# Reshaping a minibinder against an archaeal ParB/Sulfiredoxin domain-containing protein

The binder covered a mostly helical surface on its target, an archaeal ParB/Sulfiredoxin domain-containing protein. That surface joined an N-terminal helix, a central loop running into a helix, and a helical stretch near the C-terminus. The 93-residue minibinder met it with two helices, several strands and their loops. All structures and binding effects here were computed, not measured.

Target sequence: MERASPSKASKLKIALEGLHDVKIRGRTGKIPIENLMPTQKMIYADELQGREYEIKKGLAEPIIVIKKKDYHVLIDGHHRVIAALRLGIKELDAHILEMDRDVELGIEKTAREQGLRTPDDIEIIDYAHHPLVEITTRLLKRNENASDTR

Starting binder: MDERLEDILLALLSDIGDVSKEVDEDGTVTFTLELYDPERDKLFTLTFTVKKKNGTYDVTIDNGDDSVTVTFSGDDVDKLVIFFINVLDYLNR

The predicted pose of the binder on its target:
């Protein structure tokens, strides 16, 4: 008998509940993406091309956001958001996580210190690869593009 | 290292494999994760070492032949946890 593994959004929910001693409610839905607050300053051009292809084929996985009172913090899916915006798409499917208390996450504080307010603040670079690709290539000996980036 | 963070990381690792934890005298925590690789019919071992110093966390992932270290601010434990989730999500594919 094989036990189903929790989704990334579910793992994040449980971990954040433990870290911050809060309860988190999760739901799925479409969300406007133009004003999401990023938590990643840079995205990688090769990964971006892959996400554009996936969106065009209807294969993109939902992004993950933390809902705040007046904004949403983008936790996972930075390449998908930029790819969608470049294709003129204004909404994406999302896992939407909402904490029962207003807790400022460390990732959120860091993003503000870096001046990240909207997806327009994200820089696309072509001189490096995502660190997760390096980890997977060197340590796991896989020869494929990482499709799960933030 | 914060016991809450240790418990969270141990739980994440335990979801995908057989894991043991060791804590060194300087507070460095080492997780040893064993995964079964059915294609090779062998155990695949990864070591995750989490070391806090000077307001940062260094996370080293070692497969016995090679290693990679990623550094996180001590004020940004959320990023460290998200990093673990992403690595483990990849391993579980």
């Amino acid at each position: 008998m094989e036990r189903a593994s929790p989704s990334k959004a579910s793992k994040l929910k449980i971990a954040l509940e433990g870290l911050h001693d809060v309860k988190i409610r999760g739901r799925t839905g479409k969300i406007p993406i133009e004003n999401l607050m990023p938590t990643q300053k840079m995205i990688y051009a090769d990964e971006l091309q892959g996400r554009e292809y996936e969106i065009k084929k209807g294969l993109a996985e939902p992004i993950i956001v933390i809902k705040k009172k007046d904004y949403h913090v983008l936790i996972d899916g930075h390449h998908r958001v930029i790819a969608a915006l470049r294709l003129g798409i204004k909404e994406l499917d999302a896992h939407i996580l909402e904490m029962d208390r207003d807790v400022e996450l460390g990732i959120e504080k860091t993003a503000r210190e870096q001046g990240l307010r909207t997806p327009d603040d994200i820089e696309i670079i072509d001189y490096a690869h995502h660190p997760l690709v390096e980890i997977t290539t060197r340590l796991l000996k896989r020869n494929e593009n990482a499709s799960d980036t933030r | 290292m914060d016991e809450r963070l240790e418990d969270i990381l141990l739980a994440l690792l335990s979801d995908i494999g057989d894991v043991s934890k060791e804590v060194d005298e300087d507070g460095t925590v080492t997780f040893t994760l064993e995964l079964y690789d059915p294609e090779r019919d062998k155990l695949f071992t990864l070591t995750f070492t989490v070391k806090k110093k000077n307001g940062t966390y260094d996370v080293t992932i070692d497969n016995g032949d090679d290693s990679v270290t990623v550094t996180f601010s001590g004020d940004d434990v959320d990023k460290l946890v998200i990093f673990f989730i992403n690595v483990l999500d990849y391993l579980n594919r």

Each mutant was built on and compared with the template, meaning the best design so far. All substitutions were in the binder.

## I to S at position 8, D to N at 15, K to D at 79

Binder I8 lay against target A15, G18 and L19, D15 grazed the target's N-terminal region, and K79 met target I107. Predicted affinity fell. S8 hydrogen-bonded to the target backbone, N15 disengaged, and D79 stayed on I107. Hydrogen bonds may have been a poor exchange for nonpolar packing, though that substitution was not isolated.

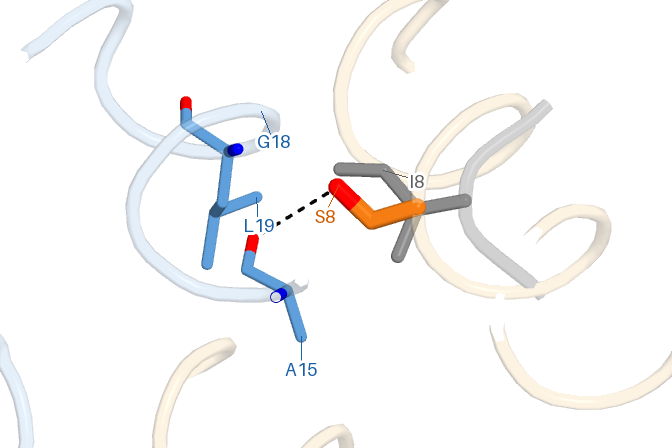
I to S at position 8 beside target A15, G18 and L19, with the old side chain gray, the new orange and the target blue. In every panel, a dashed line is a polar contact in that particular model; a bond that most other predictions lack is treated as absent in the text.

## Y to R at position 90

Y90, on the binder's second helix, rested on target T136. With arginine, the modelled interaction got stronger, and this mutant became the template. R90 lay against target L132 but formed no salt bridge, so the contacts did not readily explain the gain.

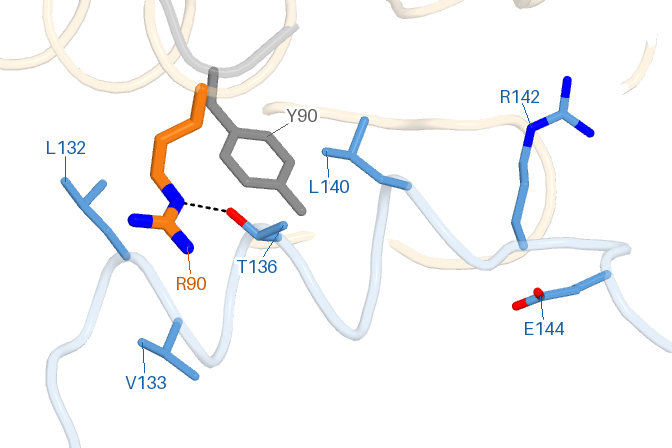
Y to R at position 90, near target L132 and T136.

## R to H at position 40, D to E at 65, D to S at 66

In the binder's loops, R40 and D66 formed salt bridges with target E144 and R138 respectively, while D65 brushed target R142 and N143. Predicted binding was essentially unchanged, and the template stayed. Both bridges disappeared and E65 settled against R142. Either the bridges contributed little or the new contact compensated.

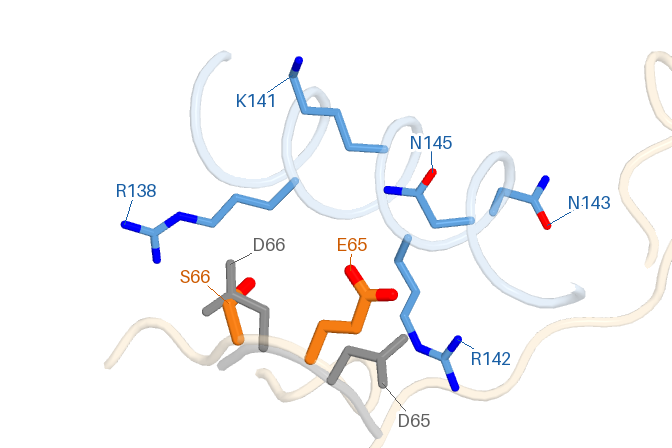
D to E at position 65 and D to S at 66, near target R138 and R142.

## R to K at position 4, D to E at 66, D to N at 76

Binder R4 covered target G18 and L19, hydrogen-bonding to the latter's backbone. D66 paired with target R138, and D76 hydrogen-bonded to target I107 and T110. Computed binding held about level, and nothing was kept. K4 made only glancing contacts, but E66 and N76 preserved their predecessors' bonds.

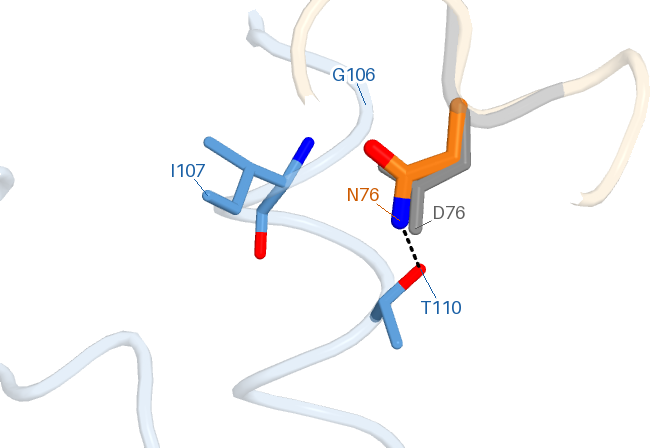
D to N at position 76, with target G106, I107 and T110.

## D to N at position 76

Here only binder D76, the loop partner of target I107 and T110, changed. The predicted effect was neutral, leaving the template in place. N76 kept both hydrogen bonds and touched target G106, suggesting that the charge was dispensable.

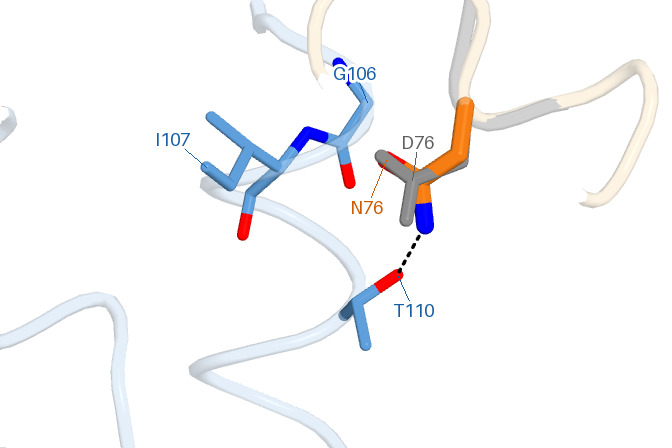
D to N at position 76, facing target G106, I107 and T110.

## I to K at position 8, D to L at 15, R to K at 40

Binder I8 sat on the target's N-terminal helix, while D15 and R40 formed salt bridges with target K11 and E144. Predicted affinity fell sharply. K8 reached only target G18, and both bridges vanished. A charge probably suited this nonpolar patch badly, although all three substitutions could have contributed.

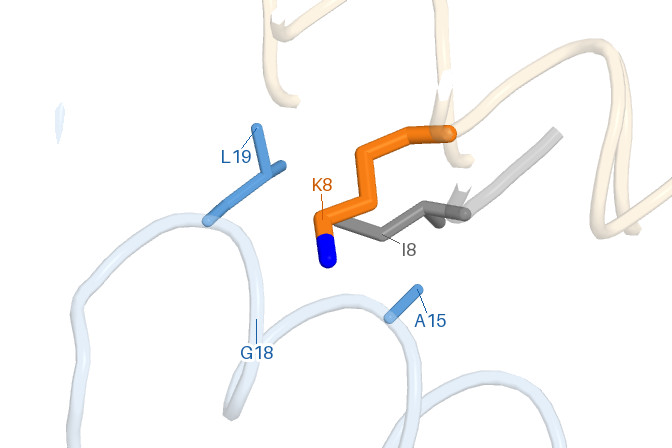
I to K at position 8, beside target A15, G18 and L19.

## V to F at position 68

V68, on the binder's fifth strand, touched target I135 and L139. Computed binding barely moved, so valine stayed. The ring kept those contacts and also reached target R138, so there was apparently room for bulk but little reward.

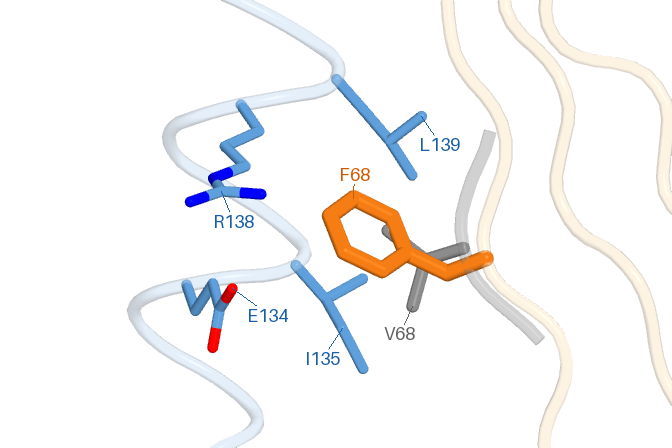
V to F at position 68, with target I135, R138 and L139.

## V to N at position 70

On the same strand, V70 only skimmed target I135. Predicted binding was about the same, and the template was retained. N70 lightly brushed target P131 and I135, as might be expected of a peripheral position.

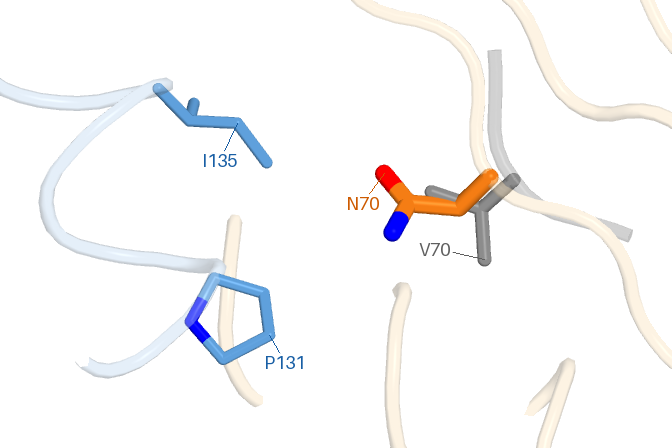
V to N at position 70, near target P131 and I135.

## R to F at position 4, T to Y at 45, D to T at 65

Binder R4 engaged target G18 and L19, T45 had no lasting partner, and D65 grazed target R142 and N143. The modelled interaction got weaker. F4 scarcely reached G18, and neither Y45 nor T65 engaged the target. Losing arginine's hydrogen bond to the L19 backbone was a plausible cause.

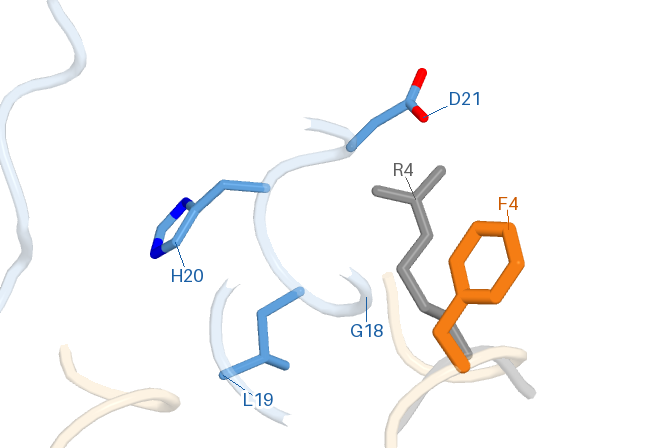
R to F at position 4, near target G18, L19 and D21.

## A to Y at position 11, L to W at 12, N to E at 86

Binder A11 made no stable contact, L12 brushed target K11, and N86 hydrogen-bonded to target K8 while touching target L132. Computed binding went down steeply. W12 pressed on target K11 and A15, and binder I8 lost target G18 and L19. E86 formed a salt bridge with K8 but approached the target's own D76. Crowding, charge repulsion or both may have been responsible.

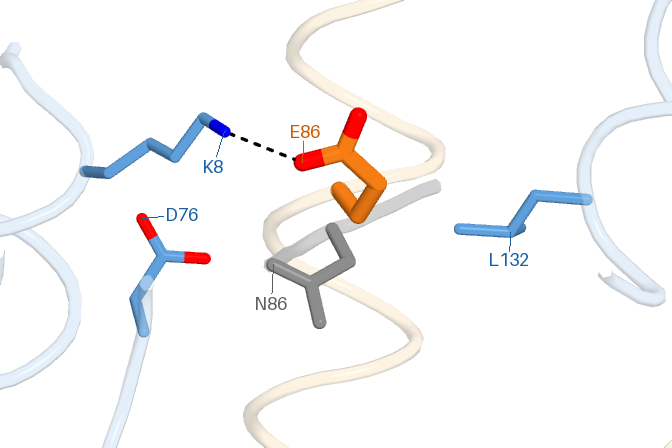
N to E at position 86, with target K8, D76 and L132.

## D to P at position 15, R to W at 40, N to Y at 63

Binder D15 and R40 paired with target K11 and E144, and N63 hydrogen-bonded to the backbone of target L139. The predicted effect was negative. P15 and W40 disengaged, while Y63 bonded to the backbone of target R138 instead. Proline might also have strained the first helix, but the causes could not be separated.

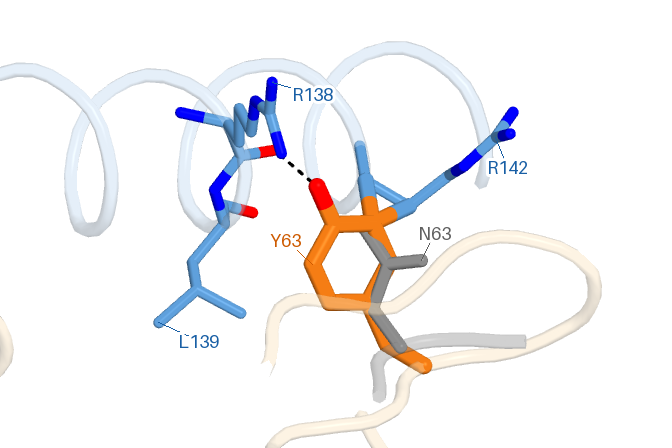
N to Y at position 63, beside target R138, L139 and R142.

## D to Y at position 15, R to D at 40, V to Y at 81

Binder D15 and R40 held those same bridges, and V81 lay just within reach of target A15 and L19. Predicted binding was greatly reduced. Both bridges went, Y15 met target P6 and I14, and Y81 pressed against A15 and L19. Binder D78 lost its packing against target L105 and G106, so the larger residue at 81 perhaps displaced the second helix.

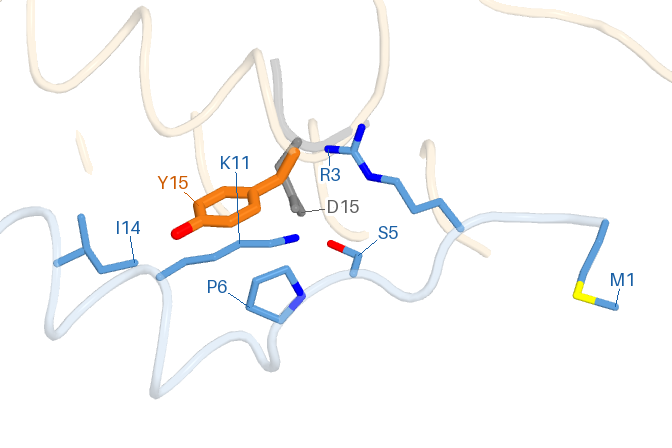
D to Y at position 15, near target P6, K11 and I14.

## R to L at position 40

This substitution replaced only R40, the binder's partner for target E144. Predicted affinity stayed roughly level, and arginine remained in the template. L40 had no persistent contact, while binder D37 and D65 formed salt bridges with target R142 and K141. Losing the E144 bridge was therefore unlikely to explain the earlier declines alone.

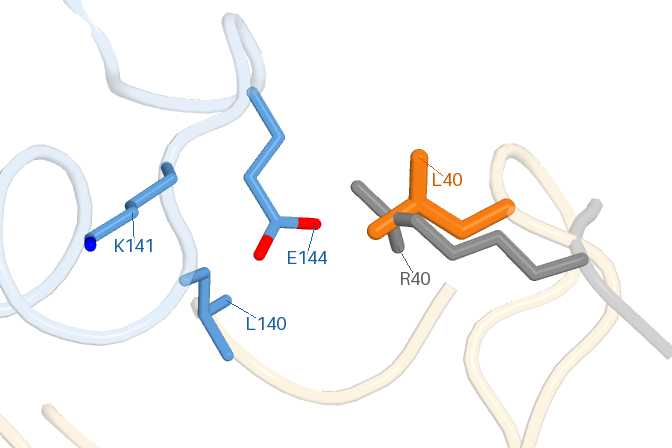
R to L at position 40, near target L140, K141 and E144.

## R to F at position 4

Binder R4 offered both packing on target G18 and L19 and a hydrogen bond to the L19 backbone. With phenylalanine as the sole substitution, computed binding went down. The ring kept the packing but could not donate that bond. Since lysine had been tolerated in an earlier mutant, a flexible, positive side chain may have mattered more than the particular bond.

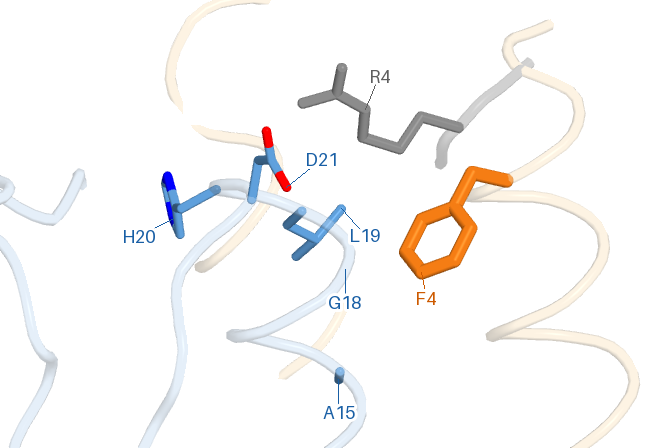
R to F at position 4, with target G18, L19 and D21.

## I to V at position 8, D to N at 76, D to E at 78

Binder I8 covered target A15, G18 and L19, D76 bonded to target I107 and T110, and D78 bonded to the backbone of target G106 and I107. Predicted affinity rose, and all three substitutions entered the template. V8 kept the same partners, and N76 held I107 but not T110. E78 retained the backbone bonds and added one to target H20, while binder R4 traded its L19 bond for a salt bridge with target D21. Because N76 alone had been neutral, the gain probably involved glutamate's longer reach, valine's smaller size or both.

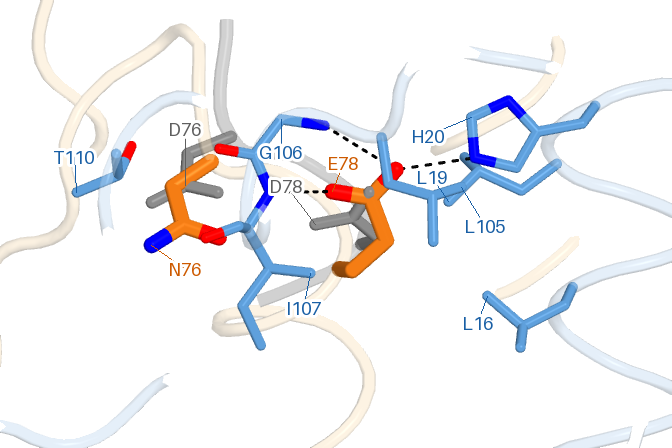
D to E at position 78 and D to N at 76, with target H20, G106, I107 and T110.

## E to V at position 78

Binder E78 linked target H20 with the backbone of target G106 and I107. Valine weakened the modelled interaction, so glutamate stayed. V78 touched target L16 and I107 without hydrogen bonding, and binder N76 lost its bond to I107. Nonpolar contact apparently could not replace this polar network.

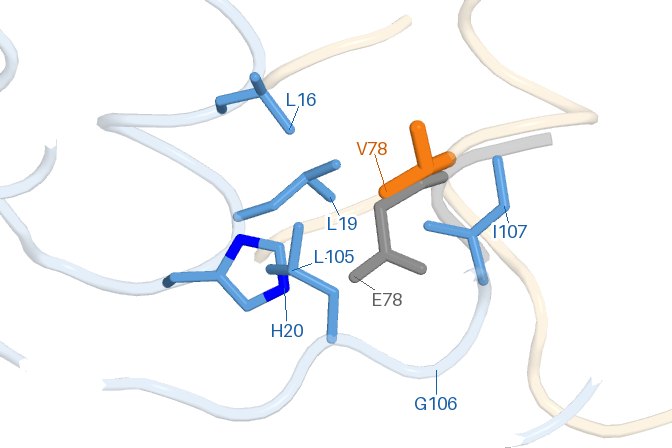
E to V at position 78, among target L16, H20, G106 and I107.

## The final design and what the target wants

The best design carried I to V at position 8, D to N at 76, D to E at 78 and Y to R at 90. Its predicted binding was greatly improved over the start, and its interface was modelled with confidence.

Final binder: MDERLEDVLLALLSDIGDVSKEVDEDGTVTFTLELYDPERDKLFTLTFTVKKKNGTYDVTIDNGDDSVTVTFSGDNVEKLVIFFINVLDRLNR

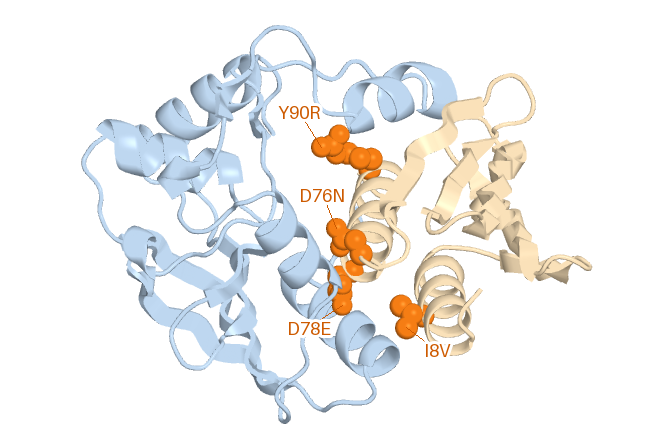
The final complex, with the target pale blue, the binder pale orange and the substituted side chains as orange spheres.

Against target A15, G18 and L19, the predictions favored a branched nonpolar residue at binder position 8, with a positive residue at 4 near target D21. At target G106 and I107 they favored hydrogen-bond acceptors: aspartate or asparagine at 76, and a carboxylate at 78, where glutamate also reached target H20. Arginine was preferred to tyrosine at 90, although it had no steady contact in the final model.

Binder I61, V68, F83 and L91 supplied nonpolar cover for the patch formed by target I135, L139 and L140. Binder N63 and S67 added hydrogen bonds along that stretch, and N86 bonded to target K8. Positions 40, 66, 68 and 70 tolerated some change without benefit.

The predictions argued most directly against phenylalanine at 4 and valine at 78. Serine or lysine at 8, replacements for D15, large aromatics at 12, 63 or 81, and glutamate at 86 also looked unfavorable, but were seen only alongside other substitutions.